# Reading a nanobody's interface with ribosomal protein L21

The starting design is a 121-residue nanobody modelled against chloroplast 50S ribosomal protein L21.

Target: MSDITNEESHVHDYAILEISGKQFWIEKEKYYDFNYIPLSDLGDKIIFNRILVLKDHNQFYLGQPFLKKVKIEGIILNHFKGPKTIVYKMNPKKKTRKKYGHRQFYTRVFINSFLIL

Starting nanobody: QVQLVETGGGSVQAGDSLTLSCAASERIIRNSDLGWYRQVPGKEREPVAALLWRLGKTNYADSVEGRFTISRDNAKNTMYLRMSSLKPEDTAVYYCAAELPLSPSIGYVYWGQGTQVTVSS

Here is the predicted structure of the unmutated complex.
């Protein structure tokens, strides 16, 4: 027996994650880019633990501040650098100006599962 | 390379008991949140039981509370799921999992390959 029909009749499920003080709206079976997640290879699985909000079918859950029984699994798709940004830093003695190239590192994560206990 | 190995699955009758084992490295068993999940074909993997390493506390899904017990043996580097009063609804592939924290918001998760449990009426 399948409940596929019930899922098609509902507003899409979503969650709101908190990572380093920032909030992210995420949905299953989509990917999102986060700041670099170290020590992870392509295909590795990660868990997001700080879930502020969960919409699951017709049920809405709000954390105080986090939902303790909700975890979200993601799969590492890629690590990549963002666009190069030129940053100039001035020498305090005003003798030289140093040019620095900077690229923000990102990790692309596919949202695989909402794990609700 | 992290490896979790489940054993103990099989076919039993309704009302029977079965104990699953999950062997992993000493580091994983001692330093991770440990858990059991199950999956019926065509459905999402659902949590069954968890052991929170820092608190030494356990959580269970409502459908198994009172019937299943999660535990670990640090000396044997093994986590267990003792299942009693099994029902046909408990038929699934059971996975052990370990969550190793990276930050307050993110952890790594490692899964075993799964072991089949089949409960006949």
């Amino acid at each position: 027996m399948s409940d596929i029909t019930n899922e098609e009749s509902h507003v899409h499920d979503y969650a709101i994650l908190e990572i380093s003080g920032k909030q992210f709206w995420i949905e299953k079976e989509k990917y999102y880019d986060f700041n670099y997640i170290p020590l992870s290879d392509l295909g590795d699985k990660i868990i997001f633990n700080r879930i502020l909000v969960l919409k699951d079918h017709n049920q809405f859950y709000l954390g105080q501040p986090f939902l303790k029984k909700v975890k979200i699994e993601g799969i590492i798709l890629n690590h990549f650098k963002g666009p190069k940004t030129i940053v100039y830093k001035m020498n305090p003695k005003k003798k030289t100006r140093k040019k620095y190239g900077h690229r923000q590192f990102y990790t692309r994560v596919f949202i695989n599962s909402f794990l609700i206990l | 390379q992290v490896q979790l190995v489940e054993t103990g699955g099989g076919s039993v009758q309704a009302g029977d008991s079965l104990t699953l084992s999950c062997a992993a490295s000493e580091r994983i068993i001692r330093n991770s949140d440990l858990g059991w999940y199950r999956q019926v074909p065509g459905k999402e993997r659902e949590p069954v039981a968890a052991l929170l390493w820092r608190l030494g506390k356990t959580n269970y899904a409502d459908s198994v509370e009172g019937r299943f017990t999660i535990s670990r043996d640090n000396a044997k580097n093994t986590m267990y799921l003792r299942m009693s009063s099994l029902k046909p609804e408990d038929t699934a592939v059971y996975y052990c999992a370990a969550e190793l924290p990276l930050s307050p918001s993110i952890g790594y998760v490692y899964w075993g390959q799964g072991t089949q449990v089949t409960v006949s009426s």

Numbering runs sequentially along each chain, without an antibody scheme. The nanobody's third binding loop, CDR3, lies along target residues 45 to 49, pairing backbone to backbone through Ser105, Gly107 and Val109. Its framework residues Tyr37 and Pro47 rest against the target's C-terminal end.

All structures and outcomes here come from computation, and no affinity has been measured. Each mutant is made from and compared with the reference, the best design so far. Swaps are always in the nanobody.

## 1. Positions 99 and 105

In CDR3, Glu99 touches target Ile47, hydrogen-bonds to Asn49 and forms a salt bridge with Lys71. Ser105 bonds to the target backbone at Glu18 and Asn49. What follows from glutamate 99 to glycine with serine 105 to tryptophan?

Predicted binding is reduced, and no reliable pose emerges. Glycine cannot form the salt bridge and tryptophan may crowd its site, so either could be responsible.

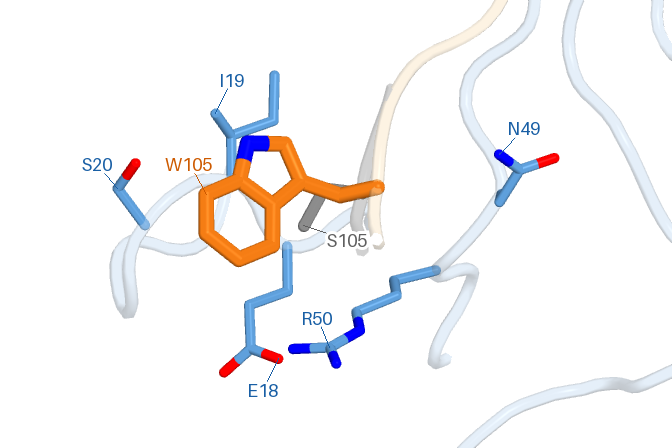
Serine 105 to tryptophan near target Glu18, Asn49 and Arg50, with the old side chain gray, the new one orange and target residues blue. In every panel, a dashed line is a polar contact in that particular model; some don't hold up in repeat predictions, and the text doesn't count them.

## 2. Positions 105, 106 and 107

Beside Ser105, Ile106 nestles among target Ile19, Ile37, Ile46 and Phe48, while Gly107 pairs with target Ile47. How do serine 105 to glycine, isoleucine 106 to aspartate and glycine 107 to asparagine fare?

The mutant is predicted to bind much more weakly, and its placement is uncertain. Burying a charge among greasy side chains is a likely cost, though the other swaps may contribute.

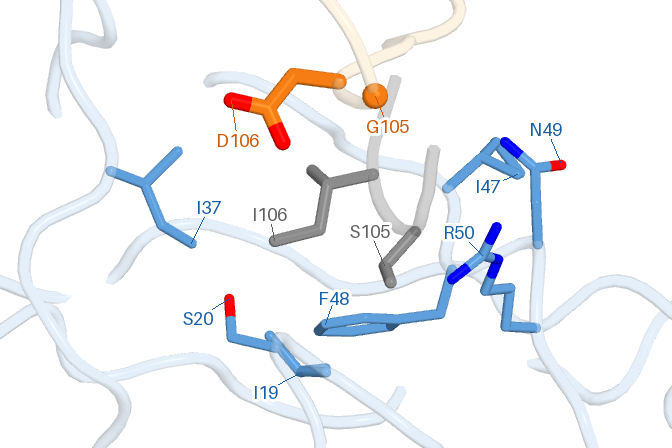
Serine 105 to glycine and isoleucine 106 to aspartate, overlaid on the reference pose near target Ile19, Ile37 and Phe48.

## 3. Positions 100 and 108

Leu100 has no lasting target contact. Tyr108 bonds to the backbone of target Pro38 and Leu39 and leans on Leu39, Ser40 and Ile46. What about leucine 100 to glutamate with tyrosine 108 to arginine?

Predicted binding is improved, and both swaps enter the reference. Arg108 keeps the Leu39 bond and adds a salt bridge to target Asp44, while Glu100 makes no steady contact. The charge pair plausibly outweighs the losses, which include Ser105's contacts with target Glu18 and Ile19.

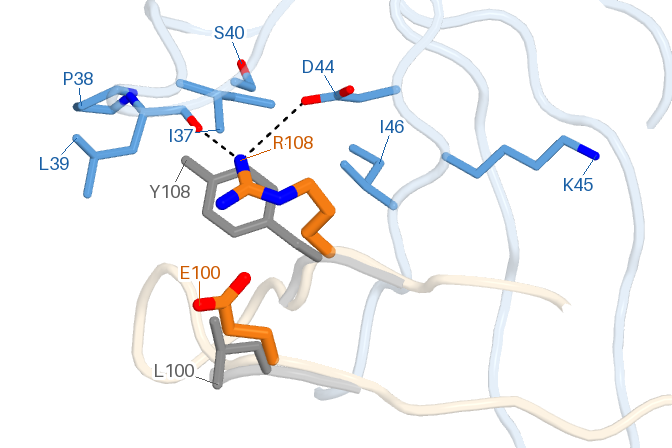
Tyrosine 108 to arginine and leucine 100 to glutamate, with target Leu39, Ser40 and Asp44.

## 4. Positions 59, 99 and 104

Asn59, in CDR2, has no steady partner here, Glu99 pairs with target Lys71, and Pro104 grazes target Arg50. What do asparagine 59 to phenylalanine, glutamate 99 to glutamine and proline 104 to glutamine do?

They are predicted to diminish binding sharply, leaving no dependable pose. Glutamine keeps glutamate's shape without its charge, so the missing salt bridge is one suspect.

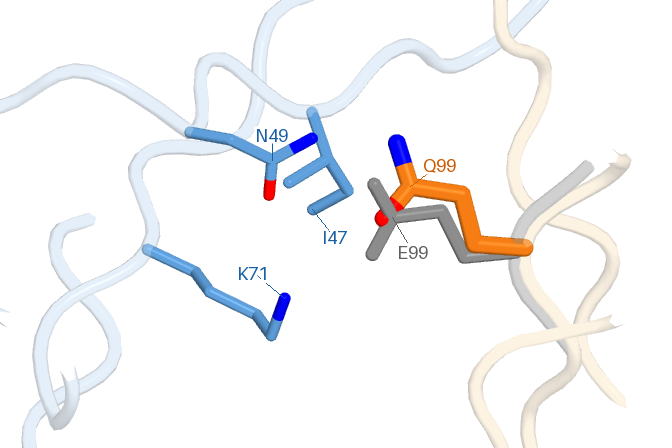
Glutamate 99 to glutamine, overlaid on the reference pose beside target Ile47, Asn49 and Lys71.

## 5. Positions 59, 99 and 102

Asn59 and Glu99 sit as before, and Leu102 brushes target residues 37 to 40 and Ile46. What happens with asparagine 59 to aspartate, glutamate 99 to proline and leucine 102 to isoleucine?

Predicted binding is greatly reduced, with no clear docking position. Proline removes the charge at 99 and constrains the backbone, either of which could unsettle CDR3.

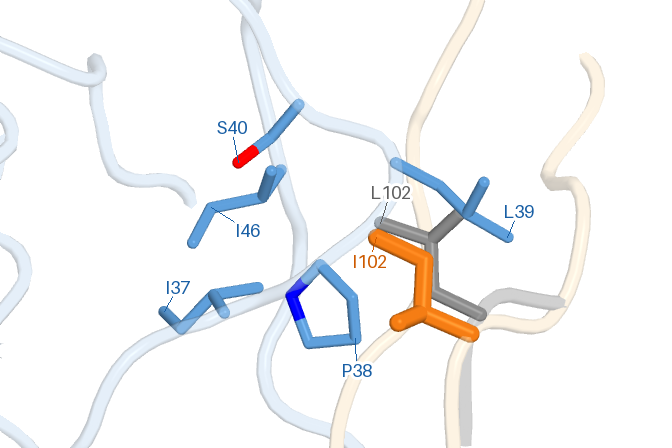
Leucine 102 to isoleucine near target Ile37, Pro38 and Leu39.

## 6. Positions 54, 55 and 109

Arg54 and Leu55 in CDR2 lack steady contacts. Val109 pairs with the backbone of target Lys45 and touches Ile46 and Ile47. How do arginine 54 to glutamate, leucine 55 to aspartate and valine 109 to arginine compare?

This mutant is predicted to bind more tightly and becomes the reference. Arg109 keeps the backbone bond and packs along target Lys45 and Ile47, while nanobody Asp33 gains a salt bridge to target Lys71. Neither new acid has a steady partner, though a more negative CDR2 may suit the target's lysines.

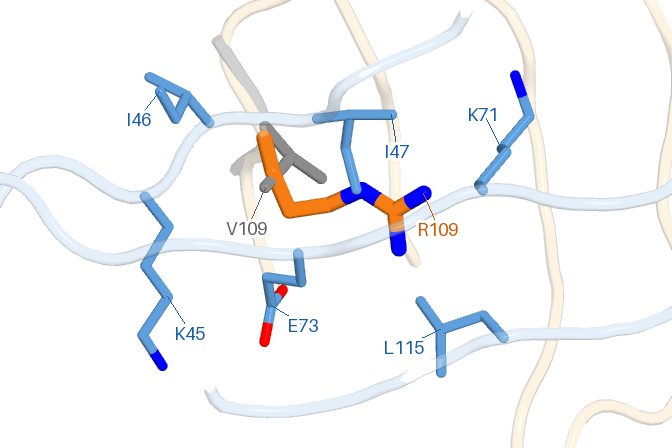
Valine 109 to arginine near target Lys45, Ile47 and Glu73.

## 7. Positions 106 and 108

Ile106 sits against target Ile37, Ile46 and Phe48, and Arg108 holds target Leu39 and Asp44. What comes of isoleucine 106 to glutamate with arginine 108 to leucine?

Predicted binding is severely reduced, and the pose is unresolved. Both swaps look mismatched, placing a charge in a hydrophobic patch and a hydrocarbon beside an acid.

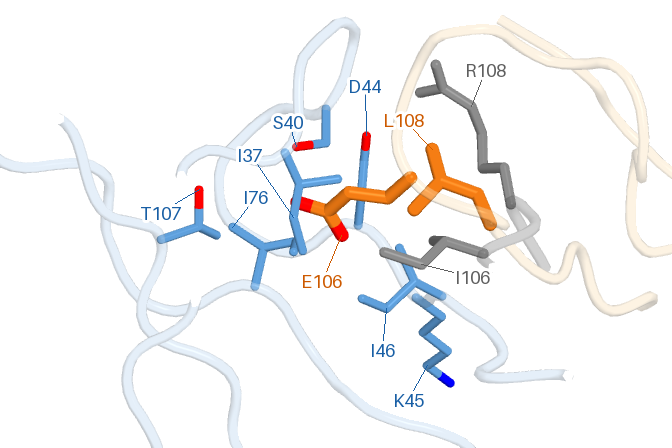
Isoleucine 106 to glutamate and arginine 108 to leucine, overlaid on the reference pose near target Ile37, Asp44 and Ile46.

## 8. Positions 33, 59 and 102

Asp33 in CDR1 pairs with target Lys71, Asn59 now rests on target Leu117, and Leu102 skims target Pro38 and Leu39. What about aspartate 33 to asparagine, asparagine 59 to isoleucine and leucine 102 to aspartate?

Much weaker binding is predicted, without a trustworthy pose. Neutralizing Asp33 or putting an acid beside nonpolar residues could each explain it.

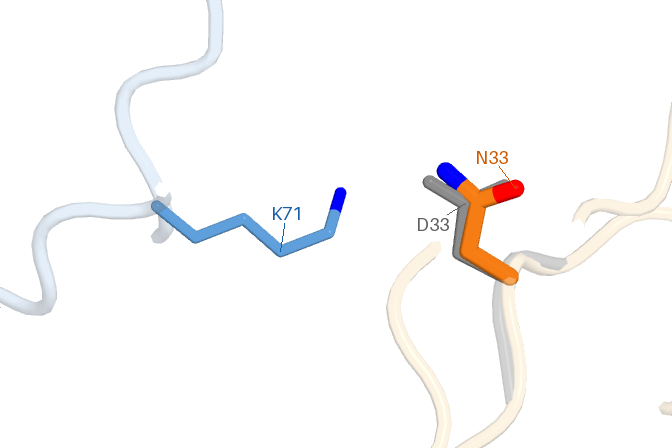
Aspartate 33 to asparagine, overlaid on the reference pose beside target Lys71.

## 9. Positions 52 and 104

Leu52 in CDR2 has no steady contact, and Pro104 only grazes target Asn49 and Arg50. How does leucine 52 to isoleucine with proline 104 to tyrosine fare?

The pair is predicted to diminish binding. Yet Tyr104 hydrogen-bonds to and lies against target Arg50, while Ile52 still lacks a partner. The contacts do not explain the decline.

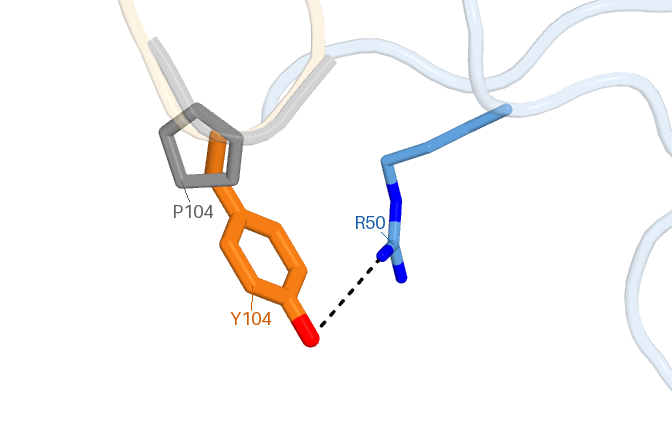
Proline 104 to tyrosine beside target Arg50.

## 10. Positions 59 and 106

Asn59 touches target Leu117, and Ile106 occupies the hydrophobic patch. What follows from asparagine 59 to alanine with isoleucine 106 to aspartate?

The mutant is predicted to bind far more weakly and has no settled pose. Every mutant with an acid at 106 has behaved this way, suggesting that the patch resists charge.

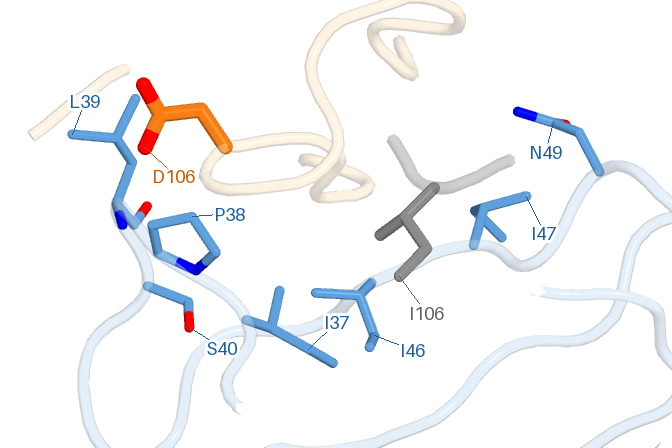
Isoleucine 106 to aspartate, overlaid on the reference pose near target Ile37 and Ile46.

## 11. Positions 105 and 107

Ser105 and Gly107 pair with the target backbone at Asn49 and Ile47. What do serine 105 to phenylalanine and glycine 107 to tyrosine do?

Predicted binding is greatly reduced. Both backbone bonds survive, Phe105 touches target Ile19, Ser20 and Arg50, and Tyr107 touches target Asn49. Nanobody Arg109 gains a salt bridge to target Glu73, but Asp33 loses its own. The rings may strain the fit, although the contacts hardly account for so large a drop.

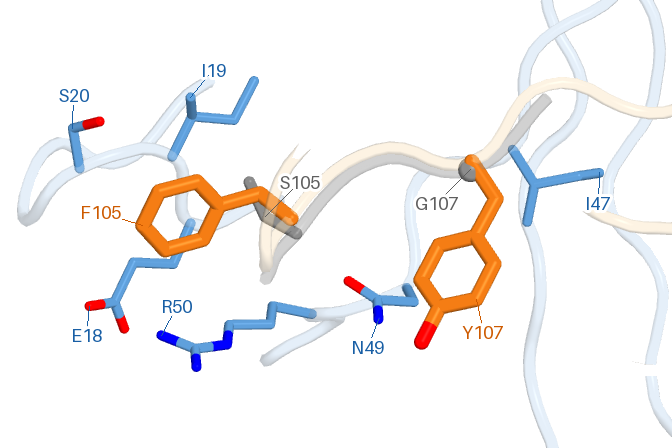
Serine 105 to phenylalanine and glycine 107 to tyrosine near target Ile19, Ile47 and Asn49.

## 12. Positions 59 and 109

Asn59 rests on target Leu117, and Arg109 lies along target Lys45 and Ile47. What happens with asparagine 59 to glycine and arginine 109 to asparagine?

Weaker binding is predicted. Asn109 preserves those contacts and adds a hydrogen bond to target Glu73, while Gly59 scarcely reaches Leu117. Lost packing at 59 or lost charge near Glu73 may be the cost.

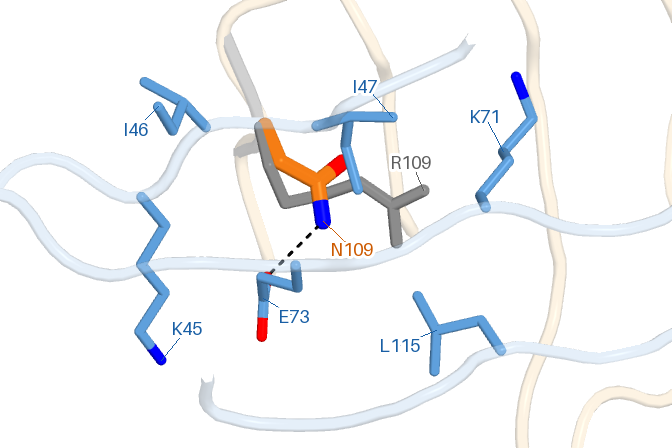
Arginine 109 to asparagine near target Lys45, Ile47 and Glu73.

## 13. Positions 50 and 108

Ala50 in CDR2 lightly touches target Leu117, and Arg108 bonds to target Leu39 and Asp44. How do alanine 50 to asparagine and arginine 108 to alanine compare?

They are predicted to diminish binding steeply, and no convincing pose remains. Alanine cannot make arginine's side-chain bonds, and Asn50 may also sit poorly beside a leucine.

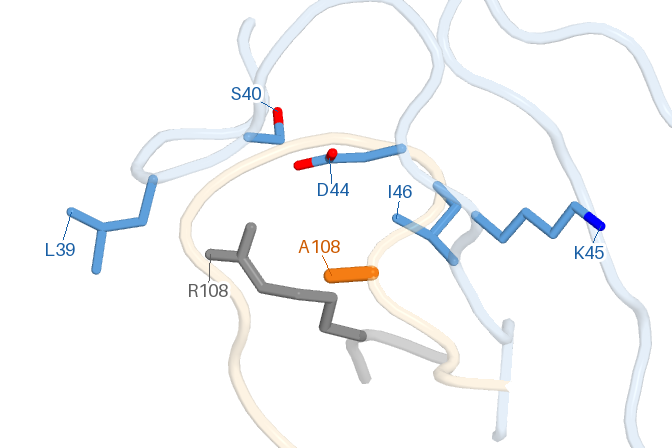
Arginine 108 to alanine, overlaid on the reference pose near target Leu39 and Asp44.

## 14. Positions 59 and 104

Asn59 contacts target Leu117, and Pro104 brushes target Asn49 and Arg50. What about asparagine 59 to leucine with proline 104 to tyrosine?

These swaps are predicted to boost binding, and both join the reference. Leu59 spans target Lys68, Lys69 and Leu117, and Tyr104 bonds to Arg50 through side chain and backbone. Nanobody Pro47 gains packing on target Leu115 and Ile116, though nanobody Lys57 approaches the like-charged Lys68. Tyr104 also appeared in mutant 9, so the difference probably lies in adding Leu59, keeping Leu52, or both.

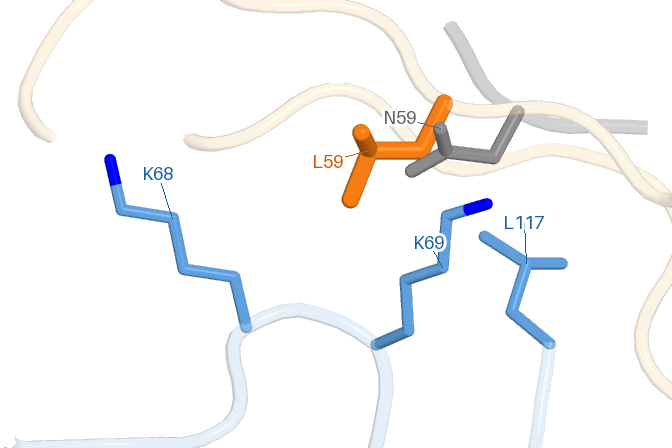
Asparagine 59 to leucine beside target Lys68, Lys69 and Leu117.

## 15. Positions 52, 106 and 108

Leu52 just reaches target Lys68, Ile106 fills the hydrophobic patch, and Arg108 pairs with target Asp44. What comes of leucine 52 to valine, isoleucine 106 to tyrosine and arginine 108 to serine?

Predicted binding is heavily reduced, and the placement is unreliable. Serine forfeits the salt bridge, a likely cost, and tyrosine may fit the patch less well.

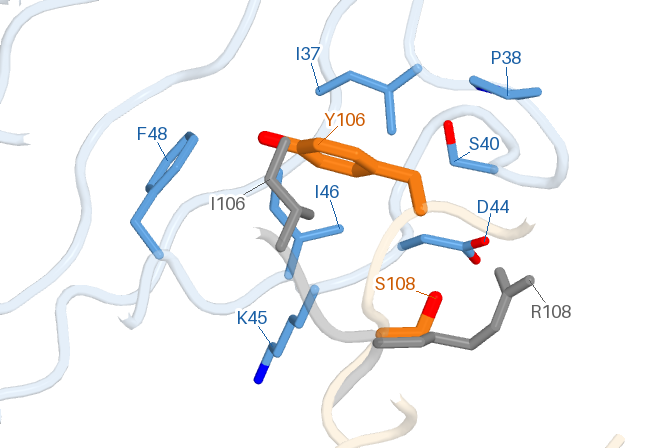
Isoleucine 106 to tyrosine and arginine 108 to serine, overlaid on the reference pose near target Ile37, Asp44 and Phe48.

## 16. Positions 107, 108 and 109

Gly107 and Arg109 pair with target Ile47 and Lys45, flanking Arg108 and its salt bridge. How do glycine 107 to phenylalanine, arginine 108 to tryptophan and arginine 109 to tyrosine fare?

The mutant is predicted to bind far more weakly, with no well-defined pose. Three consecutive rings may crowd the strand pairing, and the charge facing target Asp44 is gone.

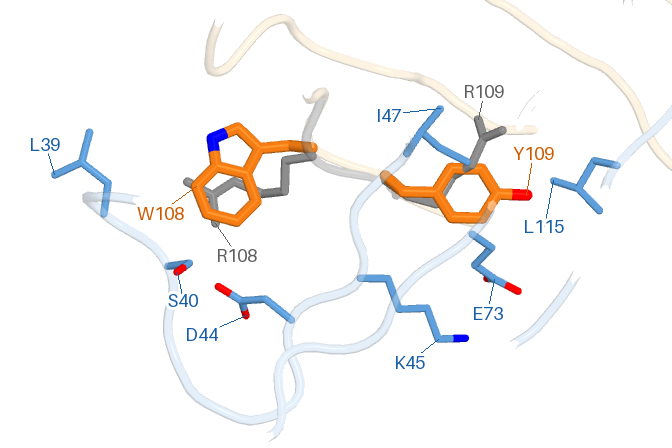
Arginine 108 to tryptophan and arginine 109 to tyrosine near target Asp44, Lys45 and Glu73.

## 17. Positions 55 and 104

Asp55 now forms a salt bridge with target Lys68, and Tyr104 holds target Arg50. What follows from aspartate 55 to glycine with tyrosine 104 to phenylalanine?

Predicted binding is reduced. Gly55 loses the salt bridge, and Phe104, lacking a hydroxyl, keeps only the backbone bond to Arg50. Either loss could matter.

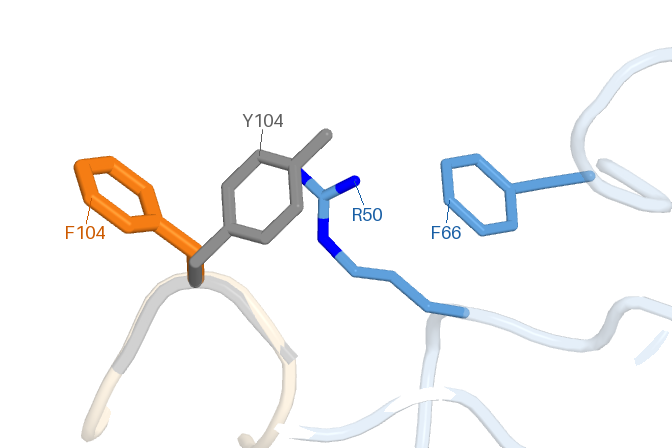
Tyrosine 104 to phenylalanine near target Arg50 and Phe66.

## 18. Positions 105 and 106

Ser105 bonds to the target backbone at Glu18 and Asn49, and Ile106 meets target Ile37, Ile46 and Phe48. What do serine 105 to aspartate and isoleucine 106 to tyrosine do?

The mutant is predicted to bind more weakly. Tyr106 keeps the same neighbors, while Asp105 trades the Glu18 bond for one to target Ser20 and adds a salt bridge to Arg50. Nanobody Tyr104 loses its backbone bond to Arg50, so the gains may come at the expense of the loop's fit.

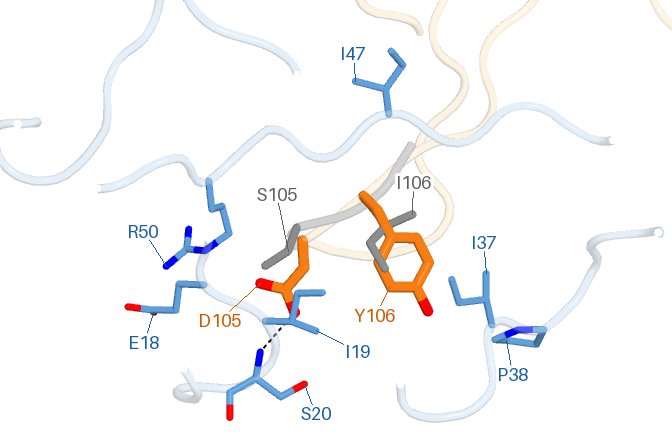
Serine 105 to aspartate and isoleucine 106 to tyrosine near target Glu18, Ser20, Ile37 and Arg50.

## What the predictions favor

Mutant 14 is the best design, with a confidently modelled interface and predicted binding much improved over the start. It carries Glu54, Asp55, Leu59, Glu100, Tyr104, Arg108 and Arg109.

Final nanobody: QVQLVETGGGSVQAGDSLTLSCAASERIIRNSDLGWYRQVPGKEREPVAALLWEDGKTLYADSVEGRFTISRDNAKNTMYLRMSSLKPEDTAVYYCAAEEPLSYSIGRRYWGQGTQVTVSS

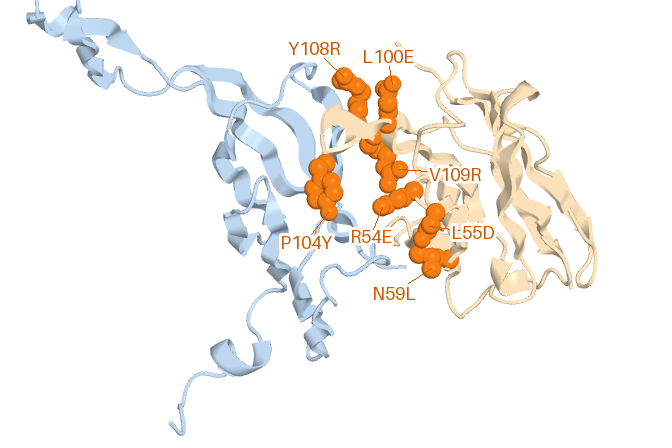
The final complex, with the target pale blue, the nanobody pale orange and side chains that differ from the start as orange spheres.

No swap was tested alone, so individual preferences remain inferences. The predictions favor a CDR3 that pairs with target residues 45 to 49, with small side chains at 105 and 107 and isoleucine at 106 against target Ile37, Ile46 and Phe48. Around that core they favor matched charges: nanobody Arg108 with target Asp44, Glu99 and Asp33 with target Lys71, and Asp55 with target Lys68. Nanobody Leu59 near target Leu117, Tyr104 against target Arg50 and Arg109 along target Lys45 extend the interface.

The swaps to avoid are those that put an acid at 106, add bulky rings at 105 or 107, or remove the charges at 99 and 108. Extra contacts alone do not guarantee tighter predicted binding.